Designing a minibinder against an archaeal dinitrogenase iron-molybdenum cofactor biosynthesis domain-containing protein

Target sequence: MAKLAIPSTSGDGLNGQVDFRFGRAMFFTFVTIDDGKVKDVTIASNTASDAMGGAGPQAVQFVLDHGADVIFVVQVGPNAVSALNASGAKVLTKPDTSNPPFTVKQIVDEYIAEKLVPVSDANVSSHAGMHHRNRFGQDG

Starting binder: SVRRALRDFRRDLRRFARALMPMIRRYPYRRARGEPIGGQDDDAPLGTLLRWFALILIRLIRRHIRRLRAAIAAQ

Co-folded model of the target and the binder:
């Protein structure tokens, strides 16, 4: 049994559209899945969407407070990625987002089919554009 | 089992520490360059970011304490 948090643009549950923003997403749709079957769907307005700053990390706290075990994301900044990785939850994304919009149901189906991929892939951190990963330009 | 619950707790604490360190290391470099990382949605003063990470850590600890208590009760 797992609770999946999916950023959504509306409160329409499985029929709602995925919000590509994470911290500023309008809603989160929480889908409880057991043995590949949807058991429950709940929706919450994202209180982080109005944050003055740090909306990404704040949204991580929001979805954790709603019991999410798995967090789906599309667009993230490095501080949100750090917060997601620190959360202990499984963080997944869709490998191809070139044909929007997507429904929450599509993401749930892809999760059950194991087609979603981890965000903690080293590819995300290698795109930072920095010559080194430590404070002084050397990986420690 | 209690052993599995303790292993998961240690793993998640290690994951938390590994996620926090790059953010701290990037912060002085980002300020020296004057460029925000991840745009306005992702950017905040360091103290604000550390506060959010502290809240994440508290929730992670509370979750694992509940799991440990459940594992002990199931023995």
């Amino acid at each position: 049994m797992a609770k999946l948090a999916i950023p959504s643009t509306s409160g329409d549950g499985l029929n709602g559209q995925v919000d590509f923003r994470f911290g500023r997403a309008m809603f989160f749709t929480f889908v409880t899945i057991d043995d590949g079957k949807v058991k429950d769907v709940t929706i919450a307005s994202n209180t982080a969407s109005d944050a003055m700053g740090g909306a990404g990390p704040q949204a991580v706290q929001f979805v954790l407070d709603h019991g999410a075990d798995v967090i789906f994301v599309v667009q993230v900044g490095p501080n949100a990625v750090s917060a997601l990785n620190a959360s202990g939850a499984k963080v997944l994304t869709k490998p191809d987002t070139s044909n929007p919009p997507f429904t929450v149901k599509q993401i749930v189906d892809e999760y059950i089919a194991e087609k979603l991929v981890p965000v903690s892939d080293a590819n995300v951190s290698s795109h930072a554009g920095m010559h080194h990963r430590n404070r002084f330009g050397q990986d420690g | 089992s209690v052993r599995r619950a303790l292993r998961d707790f240690r793993r998640d604490l290690r994951r938390f520490a590994r996620a926090l360190m790059p953010m701290i290391r990037r912060y002085p470099y980002r300020r020296a360059r004057g460029e925000p990382i991840g745009g306005q949605d992702d950017d905040a003063p360091l103290g604000t970011l550390l506060r959010w990470f502290a809240l994440i850590l508290i929730r992670l600890i509370r979750r694992h304490i509940r799991r440990l208590r459940a594992a002990i009760a199931a023995q």

All structures here are computer models, and their effects on binding are predicted, not measured.

1. Q: Binder Ile24, in helix 1, has no steady target contact. Would skipping I24G mean missing a better predicted binder? A: No, predicted binding declines, and the mutant finds no reliable pose. Glycine may loosen the helix or remove packing within the binder. The starting binder remains the working design.

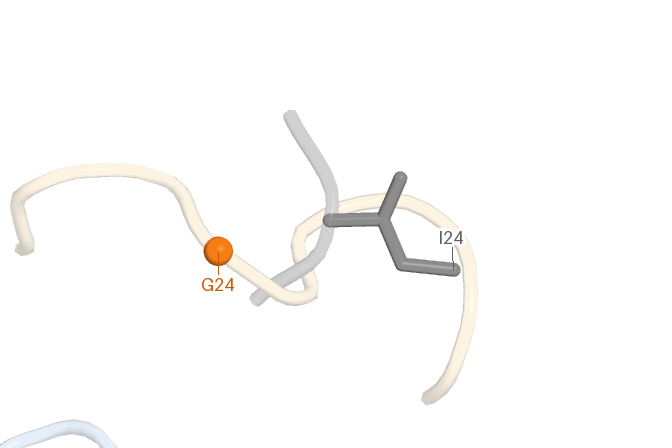
I24G overlaid on the earlier pose, with the old side chain gray, the new residue orange and no target residues (otherwise blue) near enough to draw. Only one of the repeated predictions is pictured each time, with dashes for its possible hydrogen bonds; a bond that most other predictions lack is treated as absent in the text.

2. Q: Binder loop residue Asp42 lies against target Gly77 and Asn79 and hydrogen bonds to the backbone of Asn79 and Ala80. Would D42F make the modelled complex more or less stable? A: Less stable, with no convincing placement. A phenyl ring cannot replace the carboxylate's hydrogen bonds, which probably anchor the loop. Asp42 stays.

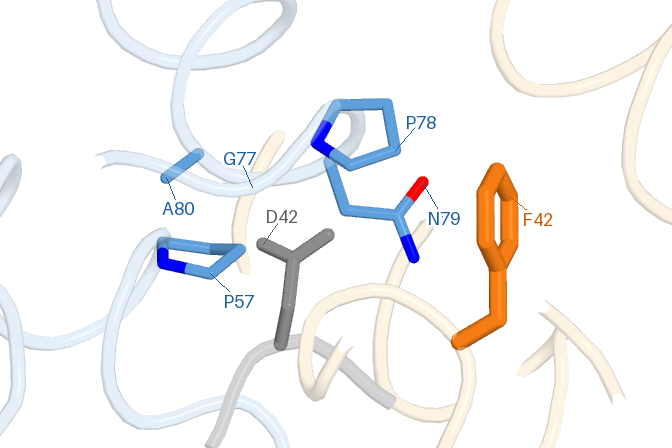
D42F overlaid on the earlier pose, near target Gly77, Asn79 and Ala80.

3. Q: Binder loop residue Ala44 grazes target Gly53 and Gly54. Arg59, in helix 2, packs against and hydrogen bonds to target Leu64 and forms a salt bridge with Asp65. Is A44Q with R59H likely to strengthen binding? A: No, the pair probably weakens it, and the pose becomes uncertain. Glutamine may crowd the loop, or histidine may fit poorly beside Leu64. Neither is kept.

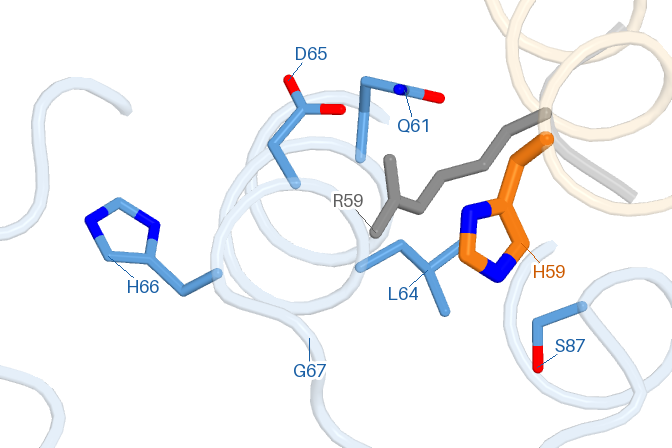
R59H near target Leu64 and Asp65.

4. Q: Binder Arg15, in helix 1, rests on target Asn85 and hydrogen bonds to the backbone of Asn85 and Ala89. Is predicted binding diminished by R15D? A: No, it is essentially unchanged. Aspartate only brushes target Asn85 and Ala86, so the arginine's bonds seem dispensable. With no gain, Arg15 stays.

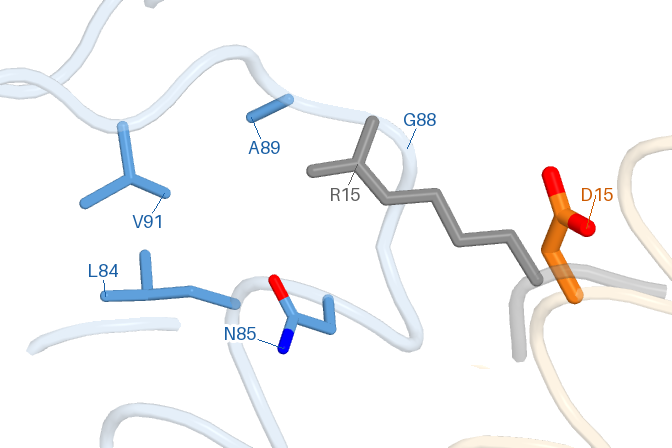
R15D near target Asn85 and Ala89.

5. Q: In helix 2, binder Trp52 packs against target Pro57 and Gln58, while Arg59 engages Leu64 and Asp65. With W52Y and R59N, would predicted binding get stronger? A: Yes, it would. Tyr52 keeps the packing, reaches target Gln61 and hydrogen bonds to Gln58. Asn59 holds on to Leu64 without the salt bridge, and binder Ile56 gains packing on Gln61 and Leu64, though Ala19 leaves target Ser82. A smaller, polar ring may suit these glutamines, but the mutations share the credit. Both enter the working design.

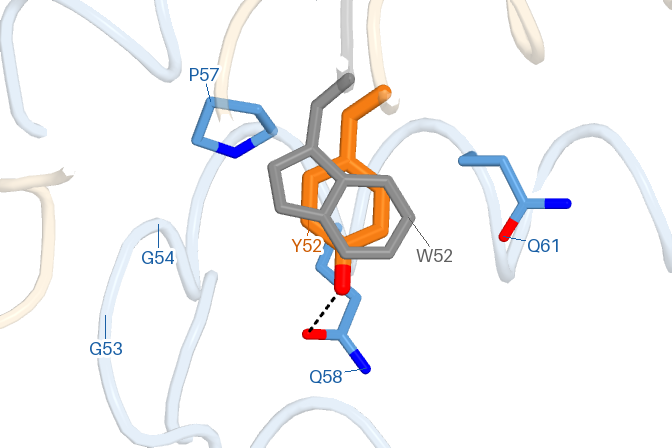
W52Y near target Pro57, Gln58 and Gln61.

6. Q: In the binder loop, Gln40 has no steady target contact and Ala44 sits against target Gly53. What is the predicted outcome of Q40R with A44S? A: A reduction in binding. Ser44 hydrogen bonds to the backbone of Gly53 and Gly54, while Arg40 finds no partner. Binder Asp41 loses packing on target Arg24 and its backbone bond to Ala55, and Asp43 loses its bond to Gly54. The new bonds apparently do not repay the disturbance to the loop, and the pair is dropped.

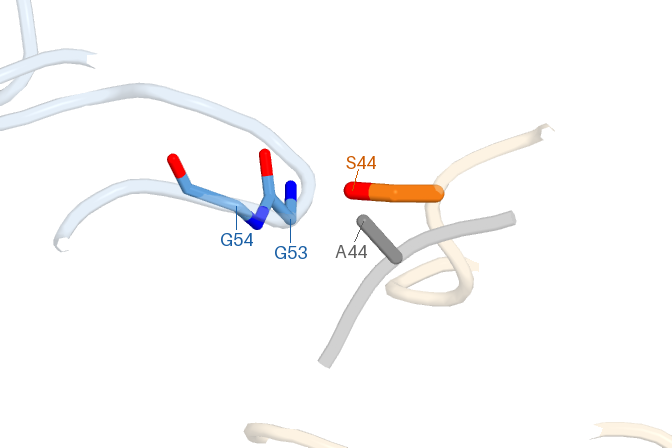
A44S beside target Gly53 and Gly54.

7. Q: Binder Phe16, in helix 1, packs against target Ala86. Ile56, in helix 2, nestles among target Val60, Gln61, Leu64, Ala83 and Ser87. Would passing over F16D with I56Y cost us a better predicted binder? A: No, predicted binding falls sharply and no dependable pose emerges. Aspartate brings charge to a nonpolar contact and tyrosine may overfill the hollow, so either could be responsible. Both are discarded.

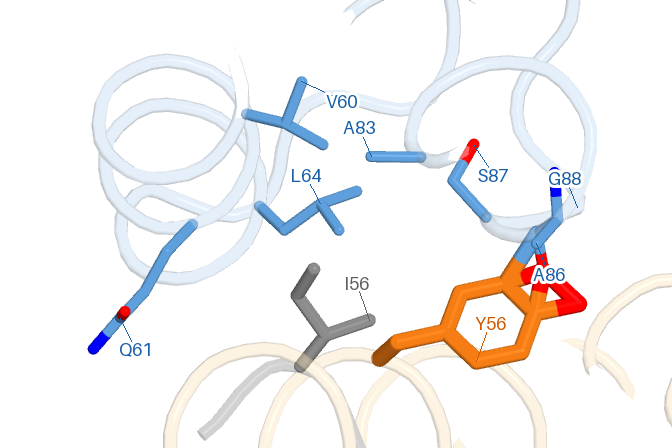
I56Y among target Val60, Gln61, Leu64, Ala83 and Ser87.

8. Q: Binder Phe53 covers target Ser82, Ala83 and Ala86, one helical turn from Ile56 in its hollow. Would F53K with I56V make the modelled complex more or less stable? A: Much less stable, and the binder cannot be placed with confidence. Lysine puts a charge against the alanines, and valine may underfill the hollow. This patch seems to need well-fitted hydrophobic groups, though the two effects cannot be separated. Neither mutation is kept.

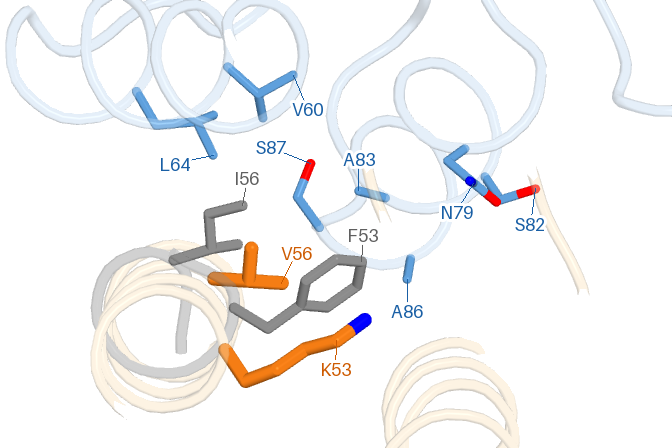
F53K and I56V near target Val60, Leu64, Ser82, Ala83 and Ala86.

9. Q: Binder Gln40 still has no steady partner on the target. Is Q40D likely to strengthen binding? A: Yes, that is the prediction. Asp40 packs against target Arg21 and hydrogen bonds to the backbone of Phe22, Gly23 and Arg24. As the pose shifts, binder Gly38 and Gly39 bond to Arg24 and binder Arg30 to Asn79, while Asp41 loses its contacts with Arg24 and Ala55. A short carboxylate plausibly suits backbone NH groups flanked by arginines. Q40D joins the working design.

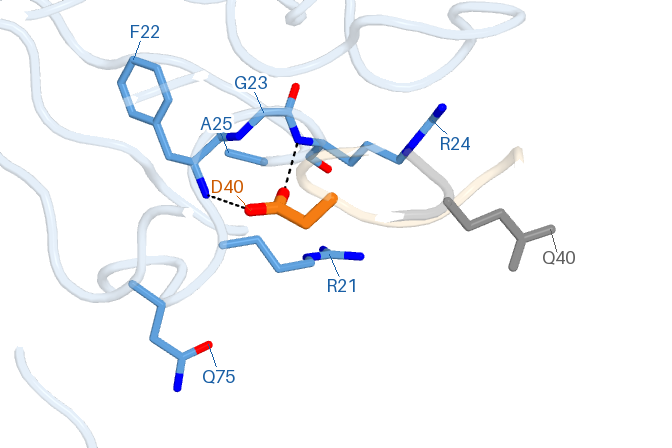
Q40D near target Arg21, Phe22, Gly23 and Arg24, with the old binder overlaid on the new pose.

10. Q: Binder Asp12, in helix 1, just reaches target Gly88, and Asp40 holds the target loop from Arg21 to Arg24. Is predicted binding diminished by D12T with D40Y? A: Yes, greatly. Thr12 makes no steady contact, Tyr40 moves to target Gly77, and binder Gly38 and Gly39 release Arg24. New packing by binder Arg15 and Phe53 does not compensate. Losing the carboxylate at 40 is the likelier cause, although D12T may contribute. Both are rejected.

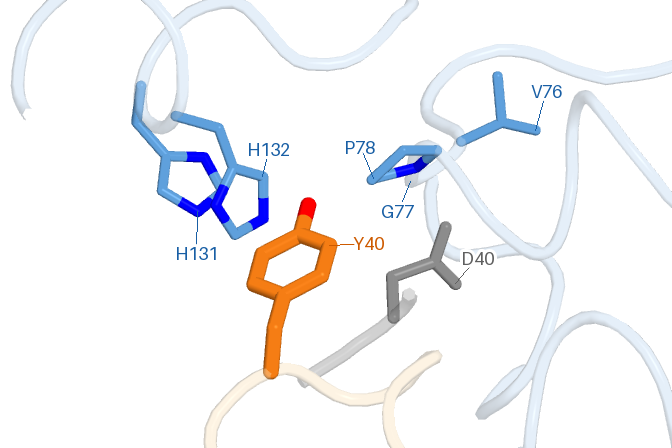
D40Y near target Val76, Gly77 and Pro78, with the old binder overlaid on the new pose.

11. Q: Binder Pro28, in helix 1, makes no lasting target contact. If the binder carried P28M, would predicted binding get stronger? A: Yes, although Met28 makes none either. The pose shifts: binder Arg26 hydrogen bonds to target Pro78 and Asn79, and Asp41 packs on Arg24 again, while the bonds from binder Arg30, Gly38 and Gly39 disappear. Removing proline may let the helix settle differently, an indirect effect. P28M is carried forward.

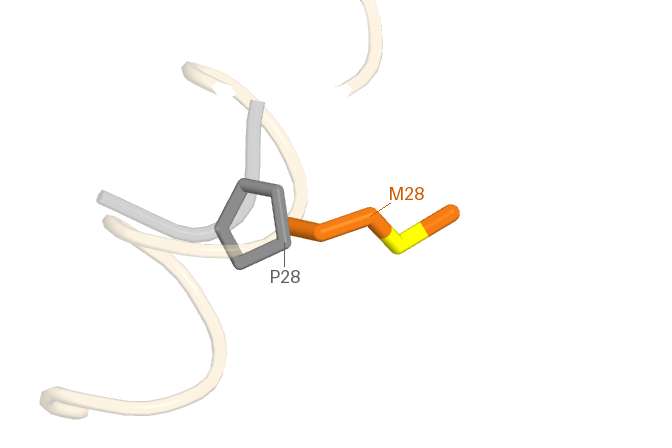
P28M, with no target residue near enough to draw.

12. Q: Neither binder Arg3, in helix 1, nor Ile61, in helix 2, steadily touches the target. What is the predicted outcome of R3A with I61V? A: No meaningful shift. The smaller side chains also stay out of the interface, which probably explains the tolerance. The working design is unchanged.

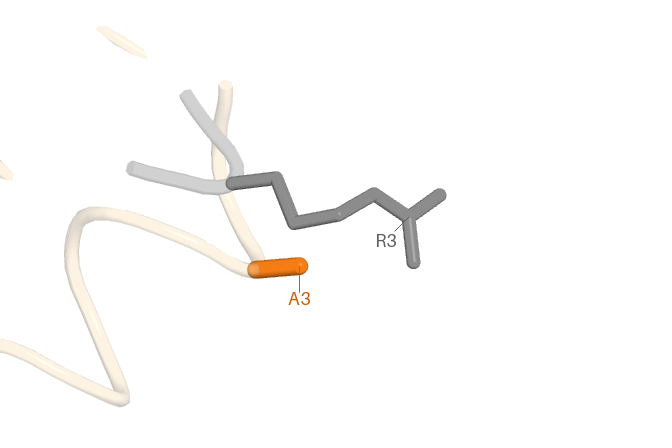
R3A, with no target residue within drawing distance.

13. Q: Binder Met23, in helix 1, skims target Asn79 and Ser82, while Asp42 packs against Gly77 and Asn79 and bonds to the latter. Would leaving out M23T with D42Q mean missing a better predicted binder? A: No, predicted binding drops steeply. Thr23 gains a hydrogen bond to Ser82, but Gln42 loses steady contact, and binder Asp41 lets go of target Arg24 and Gly54. Together with D42F, this suggests that position 42 needs a short carboxylate, though M23T may share the blame. Neither is kept.

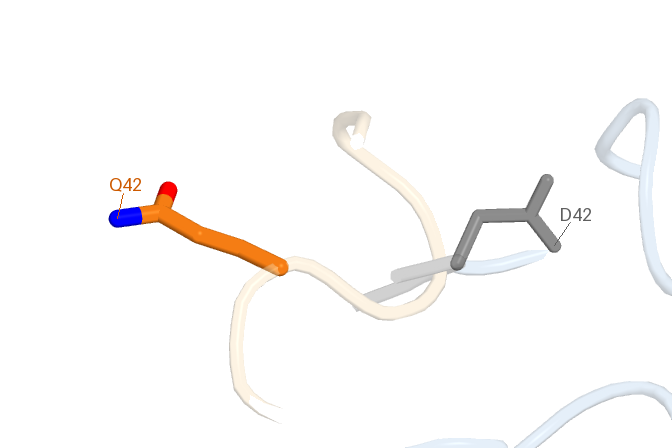
D42Q, with the old binder overlaid on the new pose and no target residue near enough to draw.

14. Q: Binder Arg18, in helix 1, has no regular target partner. Would R18E make the modelled complex more or less stable? A: About equally stable. Glu18 has no partner either, so charge here seems to matter little. Arg18 stays.

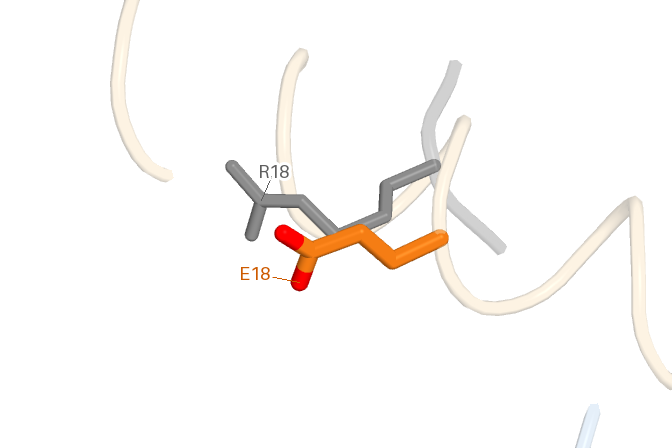
R18E, with no target residue close enough to show.

15. Q: Binder Pro22, in helix 1, lightly touches target Ser82, and Ile61 lies outside the interface. Is P22E with I61V likely to strengthen binding? A: Yes, it is predicted to. Glu22 still only grazes Ser82 and Val61 has no steady partner, so contacts do not explain the gain. I61V made no difference alongside R3A, which hints that replacing the helix's proline matters more. Both enter the working design.

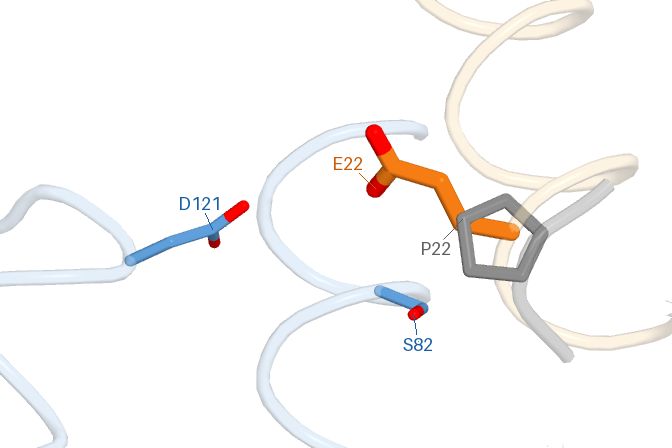
P22E near target Ser82 and Asp121.

16. Q: Binder Leu49, in helix 2, packs against target Asn79. Is predicted binding diminished by L49Q? A: Yes, severely. Gln49 hydrogen bonds to Asn79 and binder Asp42 gains packing on Pro78, but Asp42 loses its bond to target Gly56 and binder Ala19 leaves Asn85. Even against a polar residue, leucine's nonpolar bulk appears more useful than a hydrogen bond, perhaps because it supports the binder loop. Leu49 stays.

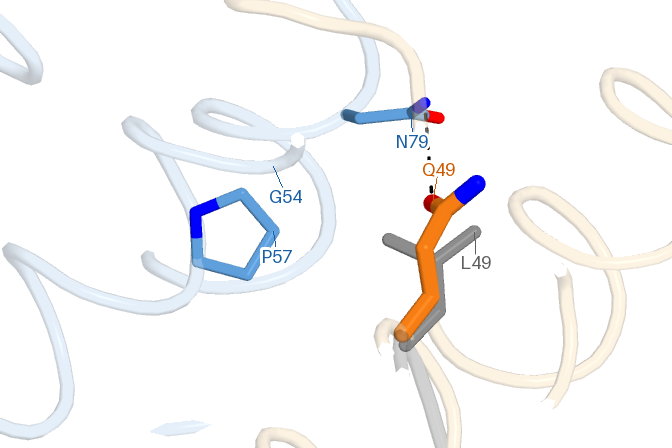
L49Q near target Gly54, Pro57 and Asn79.

17. Q: Binder Arg15 now only brushes target Asn85 and Ala86, and Glu22 grazes Ser82. With R15D and E22Q, would predicted binding get stronger? A: No, it would stay about the same. Asp15 keeps the light contact and Gln22 has no steady one. This suggests that the earlier gain did not depend on a negative charge at 22. Neither is adopted.

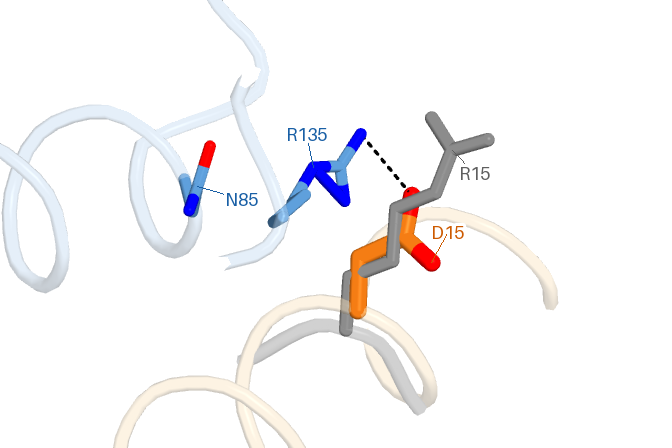
R15D near target Asn85 and Arg135.

The best design is the trial 15 mutant, carrying P22E, P28M, Q40D, W52Y, R59N and I61V. It is predicted to bind far better than the starting binder, with a confidently modelled interface.

Final binder: SVRRALRDFRRDLRRFARALMEMIRRYMYRRARGEPIGGDDDDAPLGTLLRYFALILINLVRRHIRRLRAAIAAQ

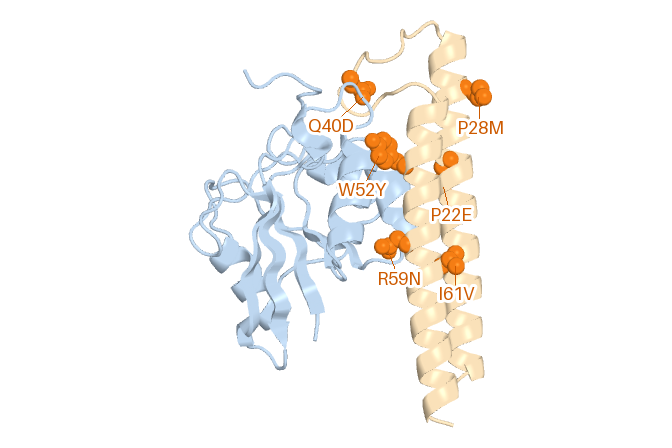
The final complex, with the target pale blue, the binder pale orange and the changed side chains as orange spheres.

For this target, the predictions favor a hydrophobic face on binder helix 2: leucine at 49 against target Asn79, phenylalanine at 53 over Ser82, Ala83 and Ala86, and isoleucine at 56 between the target helices bearing Val60 and Ala83. Tyrosine at 52, bonding to target Gln58, and asparagine at 59, against Leu64, are favored as a pair. From helix 1, binder Phe16 and Ala19 cover target Ala86, and Arg26 bonds to Pro78, Asn79 and Ser82.

In the binder loop, the predictions favor acidic side chains. Asp41 forms a salt bridge with target Arg24, and Asp42 bonds to the backbone of Gly56, Asn79 and Ala80. Aspartate also helps at 40, although its contacts are not evident in the final model. Replacing the prolines at binder positions 22 and 28 appears useful, while charge at 15 and 18 matters little.

The models argue against glycine at binder position 24, replacing Asp42 and making Leu49 polar. From paired mutations only, they also caution against large residues at 40, enlarging Ala44, charging Phe16 or Phe53, and resizing Ile56. A new hydrogen bond is not predicted to pay when it displaces established contacts.